Shaping a minibinder against a helix-turn-helix regulator

A cysteine, set in a helix among leucines and valines, was the most distinctive residue of the site. That helix, with nearby strands and loops, formed a largely nonpolar surface on a helix-turn-helix transcriptional regulator from a Verrucomicrobiota bacterium. All structures and binding outcomes here were computed, and none came from an assay.

The target: MHTIRFPMSGAGFPLHQVVCQLLENALEQALLITNDLGEVLFATRQTRLILRTFFSERSDSVIPEQLLNWLLKGDTTKPLVARHPEKGEIEVHNFPLFRSGSLSLMRLEHKNSDHGPKALRALGLTAREAEVLYWITEGKTNPEIAIILDASTDTVKKHAANLYAKLGVPTRTSAARCALPVLQSRLSQQRLA

The starting minibinder, 63 residues long and the first working design: SSEEVFIVLLKILLSYLKKKGKAVKEVKKFLKEAKKDPGLSPEAKKILNQIEKVVEEIERKRR

The predicted pose of the binder on its target:
Amino acid sequence: MHTIRFPMSGAGFPLHQVVCQLLENALEQALLITNDLGEVLFATRQTRLILRTFFSERSDSVIPEQLLNWLLKGDTTKPLVARHPEKGEIEVHNFPLFRSGSLSLMRLEHKNSDHGPKALRALGLTAREAEVLYWITEGKTNPEIAIILDASTDTVKKHAANLYAKLGVPTRTSAARCALPVLQSRLSQQRLA
Amino acid sequence: SSEEVFIVLLKILLSYLKKKGKAVKEVKKFLKEAKKDPGLSPEAKKILNQIEKVVEEIERKRR
């Protein structure tokens, strides 16, 4: 697998890496840019988590074979639907970029009938971790979450620590930021329908 | 090509700024560093100028 390199400043500053970090920190959607070899040129953190969850893919540099086959041989005017018996469904939407034709922008959306916490399982969380994270996004404290879930505060703290590690984030606020695009994507589709 | 990807990322950043208006300080820092690169294409420079104008508009609206 090959890593695509981008323009550098004269001081060795990787401009595309800075833009990627800005977009990951602020962007509320799961986005992916690839070339026609399936090499990942840009992926939000949410995209990487979704791909690991639904495709068991461990590589951050190449998209899963199912997604590449869809891009090369499938009908990309219709979304790819990937289903998981316990994790729900995602849709992948393709937006080819430019006439030179080698780049694809993809948007990943978690499509499930579950409301609230179950949607967050797409982030690679257990059912309990997804429940804890959901109430974190609703502004609840660990003691309040413990009451809601009929668990001890210590149990909620353990789930919180585990989900932070799974999301690769150090803080409660960062964890909530990972969750909001998943929850907001579903709401946005409901409004547009 | 890597230039095409950079252009796409800049377009996404511009759209984000227009819609959300967040991370303005971080974007300004990026703009300052990006303008130091002598190898920027005309298209990249055009989009960077558009991003700068949006940043200036956002700051003008804030007190």
């Amino acid at each position: 697998m090959h890593t695509i390199r981008f323009p550098m400043s004269g001081a060795g500053f990787p401009l595309h890496q800075v833009v990627c970090q800005l977009l990951e920190n602020a962007l509320e959607q799961a986005l992916l840019i690839t070339n026609d070899l399936g090499e990942v040129l840009f992926a939000t953190r949410q995209t990487r988590l979704i791909l690991r969850t639904f495709f068991s893919e461990r590589s951050d540099s190449v998209i899963p074979e199912q997604l590449l086959n869809w891009l090369l041989k499938g009908d990309t005017t219709k979304p790819l639907v990937a289903r998981h018996p316990e994790k729900g469904e995602i849709e992948v939407h393709n937006f080819p970029l430019f006439r030179s034709g080698s780049l694809s922008l993809m948007r990943l959306e978690h499509k499930n009938s579950d409301h609230g916490p179950k949607a967050l399982r797409a982030l690679g969380l257990t059912a309990r971790e997804a429940e804890v994270l959901y109430w974190i996004t609703e502004g609840k404290t660990n003691p309040e979450i413990a009451i809601i879930l009929d668990a001890s505060t210590d149990t909620v703290k353990k789930h919180a620590a585990n989900l932070y590690a799974k999301l690769g984030v150090p803080t409660r606020t960062s964890a909530a930021r990972c969750a909001l695009p998943v929850l907001q994507s579903r709401l946005s589709q409901q409004r547009l329908a | 090509s890597s230039e095409e990807v950079f252009i796409v990322l800049l377009k996404i950043l511009l759209s984000y700024l227009k819609k959300k208006g967040k991370a303005v300080k971080e974007v300004k820092k990026f703009l300052k560093e990006a303008k130091k690169d002598p190898g920027l294409s005309p298209e990249a420079k055009k989009i960077l100028n558009q991003i700068e104008k949006v940043v200036e508009e956002i700051e003008r609206k804030r007190r």

For the A34I variant, binding probably deteriorated. Both side chains, on the binder's second helix, touched target L15, but the first helix lost contacts with target C20 and L23 while picking up L105. The branched isoleucine may have shifted how the helices sat.

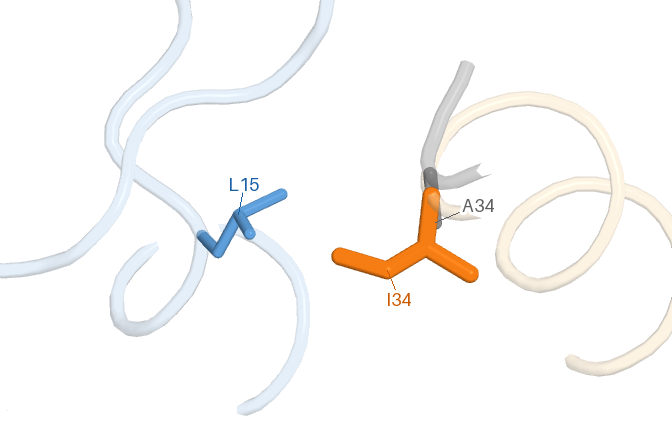
A34I beside target L15, with the old side chain gray, the new one orange and target residues blue. Only one of the repeated predictions is pictured each time, with dashes for its possible hydrogen bonds; the discussion ignores those that don't recur across predictions.

In our computational screen, A23R was predicted to strengthen binding. The alanine, in a binder loop, had made no lasting contact. Arginine reached target N25 and A26 and hydrogen-bonded to the N25 backbone, plausibly securing the edge of the site. This became the working design.

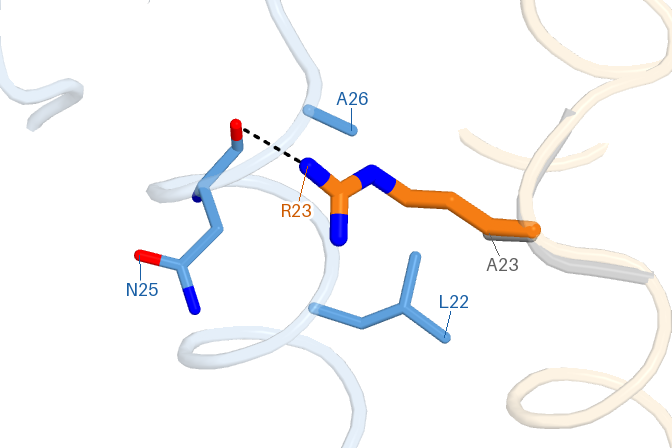
A23R with target L22, N25 and A26, the old binder laid onto the new pose.

Next came L9W, V27M and E33F, with predicted binding far weaker than the working design's. Binder L9 had nestled among target H16, V19, C20, L23 and F42, whereas V27 and E33 only grazed the target. The variant could not be placed reliably. Tryptophan may have overfilled the pocket, though the mutations were not separated.

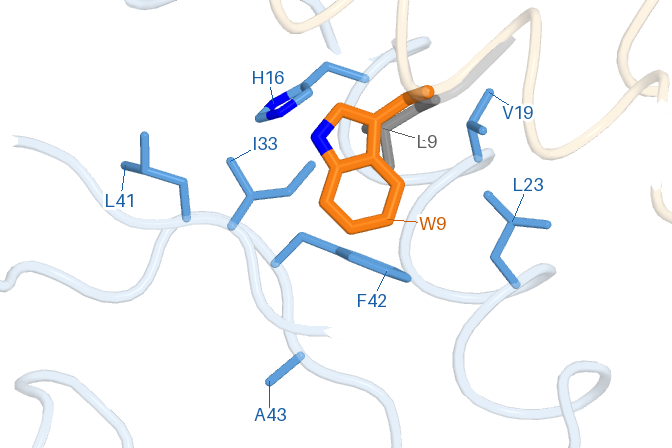
L9W laid onto the earlier pose, with target H16, V19, L23 and F42.

I'd call E26L a heavy loss for predicted binding. Glutamate and leucine both lay against target L22 from the second helix, and binder F6 even gained target V19. The contacts did not explain the drop.

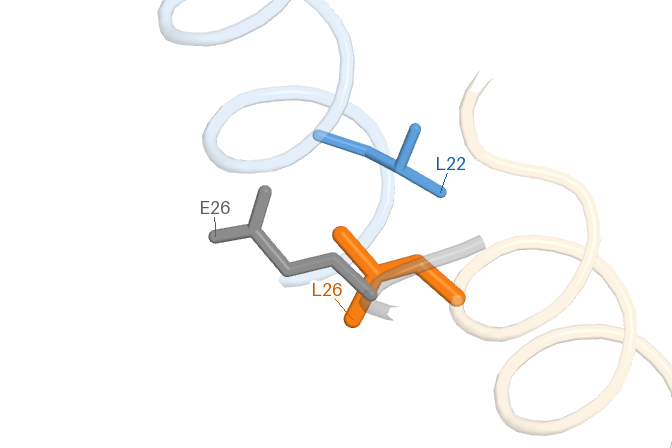
E26L beside target L22.

With S2Y, binding probably persisted unchanged. Serine and tyrosine both touched target I4 from the tip of the first helix, so the ring found no new partner. It was not kept.

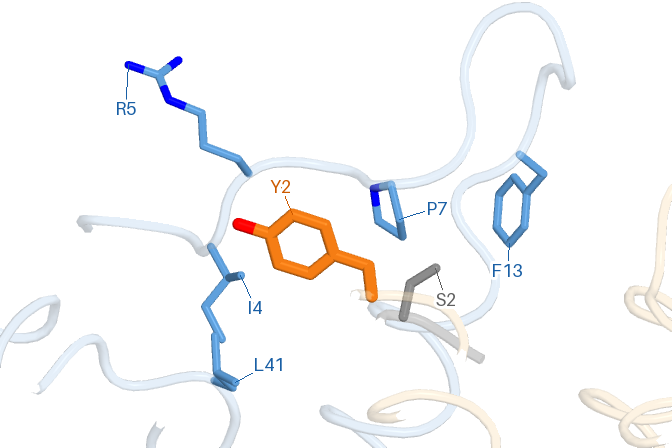
S2Y near target I4, R5, P7, F13 and L41.

L9H was predicted to weaken binding. Histidine retained the leucine's contacts with target V19, C20, L23 and F42 but lost H16. A polar ring was probably costly to bury among such greasy neighbours.

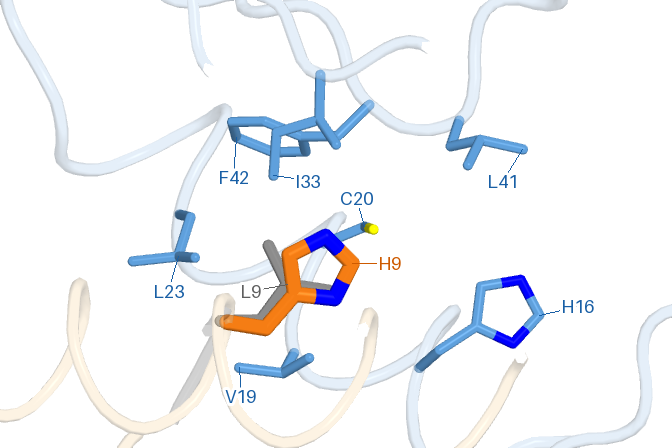
L9H among target H16, V19, C20, L23 and F42.

For L13V, modelled binding fell far below that of the working design. Valine kept target L23 and added L22, but contacts shifted along the first helix: binder E4, V8 and L9 lost target F98, L97 and C20, respectively, while others formed. A shorter, β-branched side chain may have reseated the helix unfavorably.

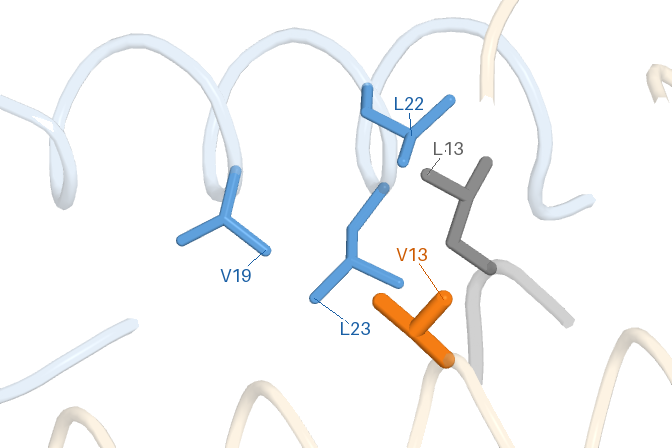
L13V with target V19, L22 and L23.

I'd count V5F a winner for predicted binding. In the working design, this first-helix valine had touched only target L103. Phenylalanine reached H16, C20, I33, L41 and F42, apparently filling a nonpolar hollow between the target's helix and strands. The mutation joined A23R in the working design.

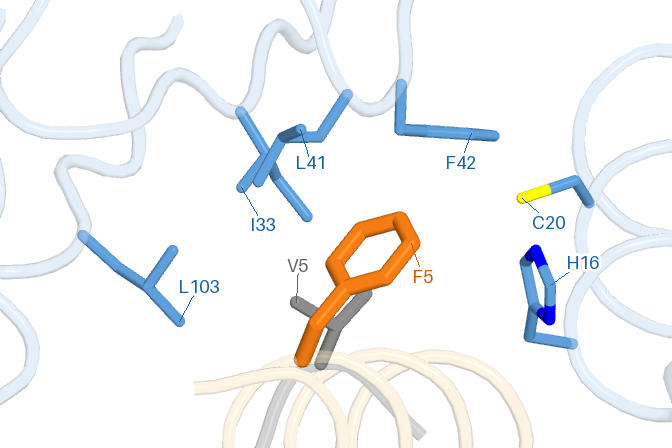
V5F among target H16, C20, I33, L41, F42 and L103.

With F6H, L9Y and A34I together, binding probably deteriorated sharply. Binder F6 had covered target P7, L15 and H16, L9 had occupied the pocket by C20, and A34 had touched L15. No trustworthy pose emerged. Polar groups at nonpolar contacts were a plausible cause, but A34I had also been unfavorable alone.

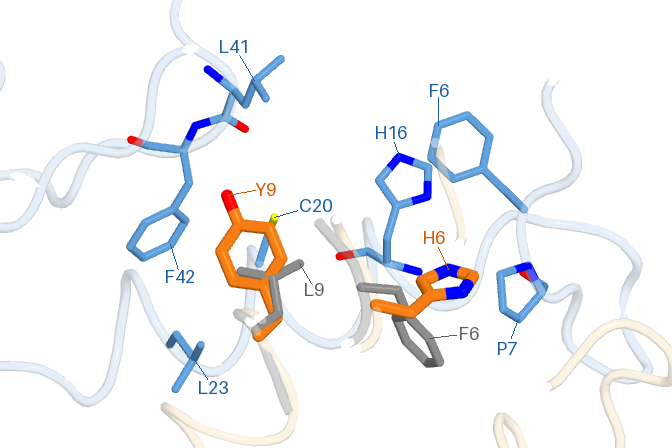
L9Y and F6H laid onto the earlier pose, with target P7, H16, C20 and F42.

The screen predicted that L9K would greatly weaken binding. Leucine's packing against target H16, V19, C20 and F42 gave way to no dependable binding mode. Here the mutation stood alone, suggesting that the pocket could not accommodate a buried charge.

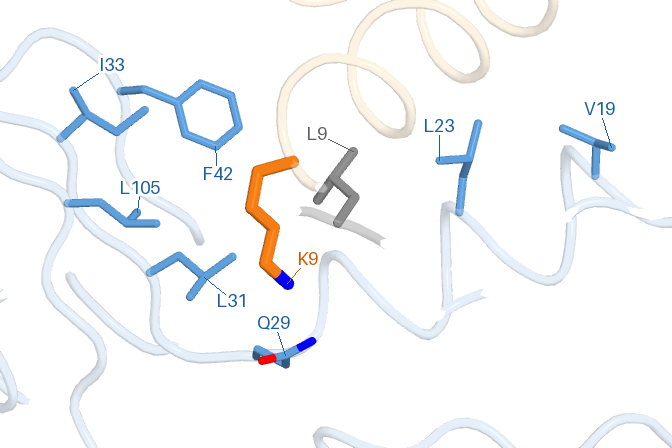
L9K with target V19, L23, L31, I33 and F42.

The design combining F5L, E33H and D37E had weaker predicted binding than the working design. Leucine held target I33 and L41 but lost the ring's reach to H16, C20 and F42. Histidine gave up binder E33's hydrogen bond to the target G10 backbone, and E37 lacked D37's salt bridge to target R5. Any of these losses could have contributed.

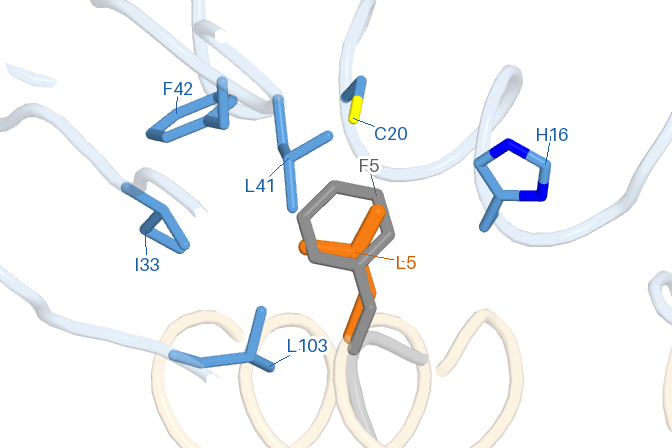
F5L among target H16, C20, I33, L41 and F42.

I'd call D37E alone neutral for predicted binding, and it was set aside. The longer loop residue traded the salt bridge to target R5 and a hydrogen bond to the M8 backbone for contact with L15. Those polar links seemed dispensable, which pointed to F5L or E33H in the previous design.

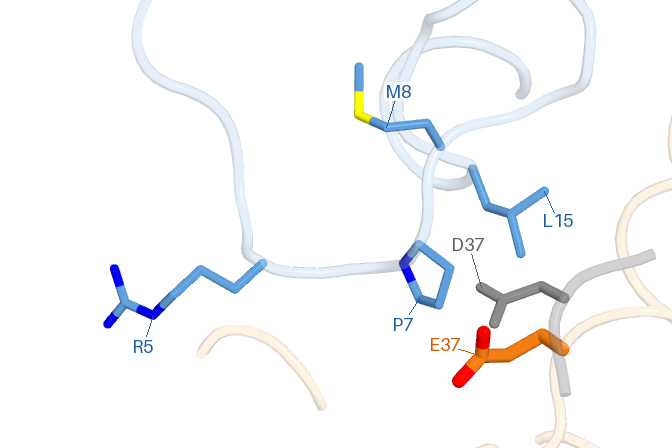
D37E with target R5, P7, M8 and L15.

For the Y16H variant, binding probably declined. Both rings lay on target A26 and L27 from the first helix, and binder K22 gained a salt bridge to target E28. The smaller, more polar histidine perhaps covered this patch less well.

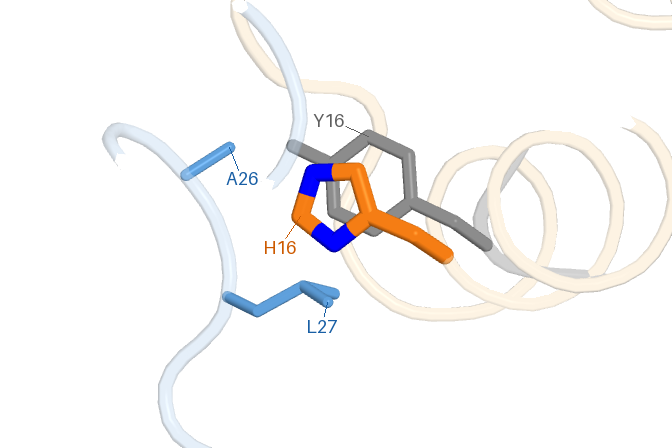
Y16H against target A26 and L27.

Together, Y16W, F30L and K36L were predicted to leave binding about the same, and none was kept. Tryptophan held target A26 and L27, binder L30 retained target V18 and V19 but lost L15, and L36 touched target G10 as lysine had. Either each was tolerated or their effects cancelled.

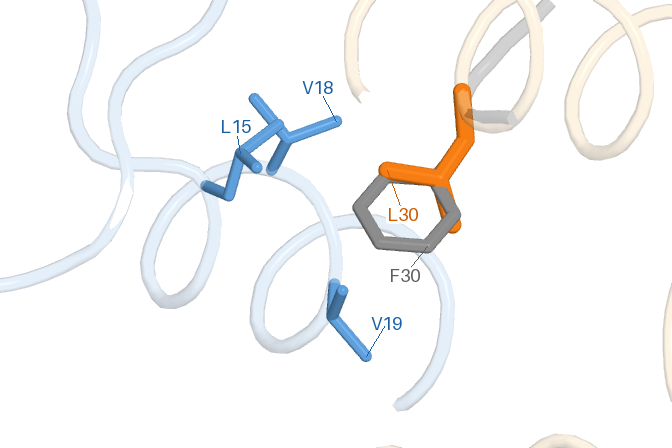
F30L with target L15, V18 and V19.

With F5I, A34V and G39D, computed binding was far weaker than the working design's. Isoleucine, like leucine before it, reached only target I33 and L41. Valine stayed on target L15, the loop aspartate found no steady partner, and binder R23 lost its hydrogen bond. Removing the ring probably mattered, though its share was not isolated.

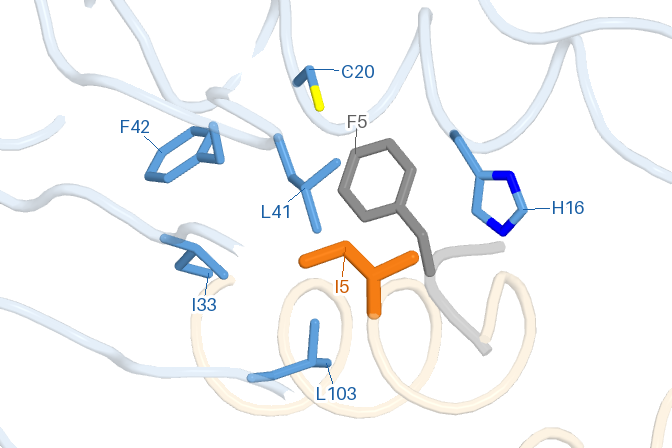
F5I among target H16, C20, I33, L41 and F42.

I'd rate E52Q neutral for predicted binding. Neither side chain, on the binder's third helix, made lasting contact with the target, and the working design stayed as it was.

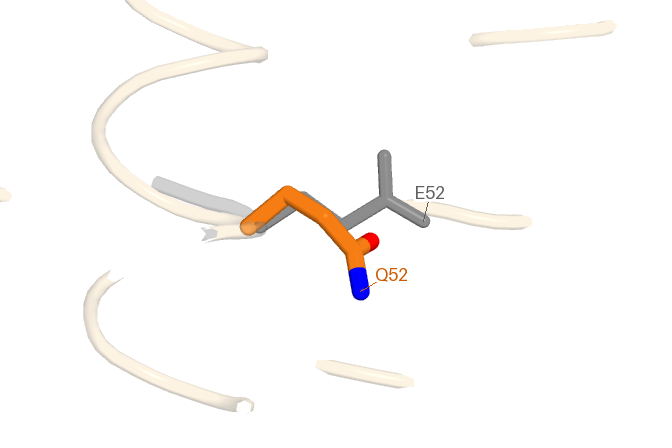
E52Q, with no target residue close enough to be drawn.

For the variant carrying I12V, E33M and D37E, binding probably improved. Binder V12 kept target L23 and added F98 and L105, perhaps because a smaller side chain let the first helix settle closer. Methionine exchanged contacts with target S9 and G10 for nonpolar V18, and E37 lay on L15. Binder E4 moved from target F98 and S102 to S100, G101 and L103. Since D37E alone had been neutral, the gain likely involved I12V, E33M or the combination. All were carried forward.

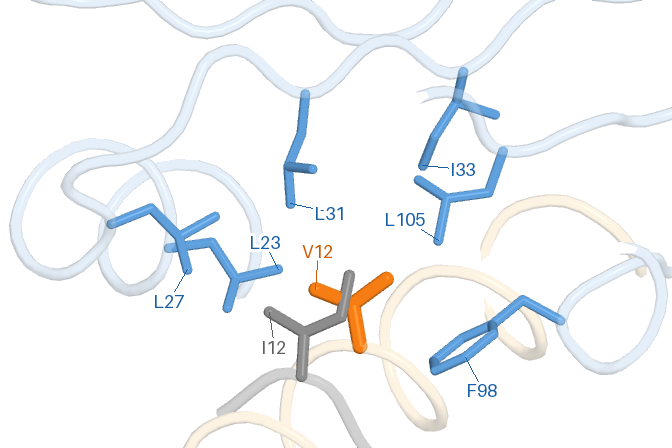
I12V with target L23, L31, F98 and L105.

That design, carrying V5F, I12V, A23R, E33M and D37E, was the best overall, with a confidently modelled interface and predicted binding far stronger than at the start.

Its sequence: SSEEFFIVLLKVLLSYLKKKGKRVKEVKKFLKMAKKEPGLSPEAKKILNQIEKVVEEIERKRR

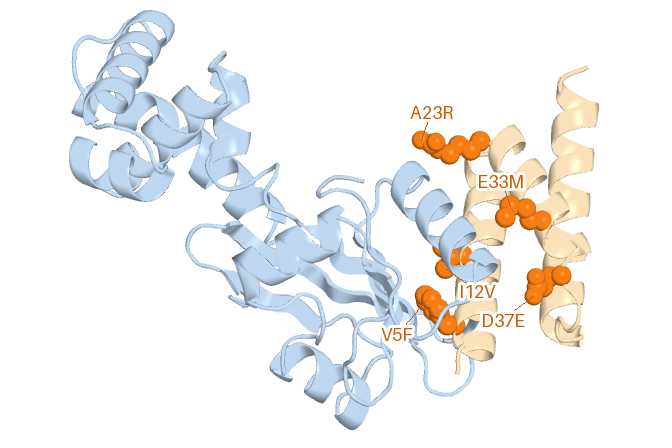
The final complex, target pale blue and binder pale orange, with side chains that differ from the start as orange spheres.

For this target, the predictions favored a binder whose first helix presented a nonpolar face: phenylalanine at position 5 between target C20 and the strands, leucine at 9 beside it, leucine at 13 on target L23, and a large aromatic at 16 over target A26 and L27. Binder F6, V8 and V12 completed that face. The second helix covered target L15, V18 and V19 with F30, M33 and a small A34, although V12 and M33 were never tested singly. At the rim, the predictions favored arginine at binder 23, reaching the target's N25 backbone, and glutamate over leucine at 26. Binder positions 2, 37 and 52 tolerated the substitutions tried. The things to avoid were polar or charged side chains at 9, and probably bulky ones too, smaller side chains at 5, 13 or 16, and β-branching at 34.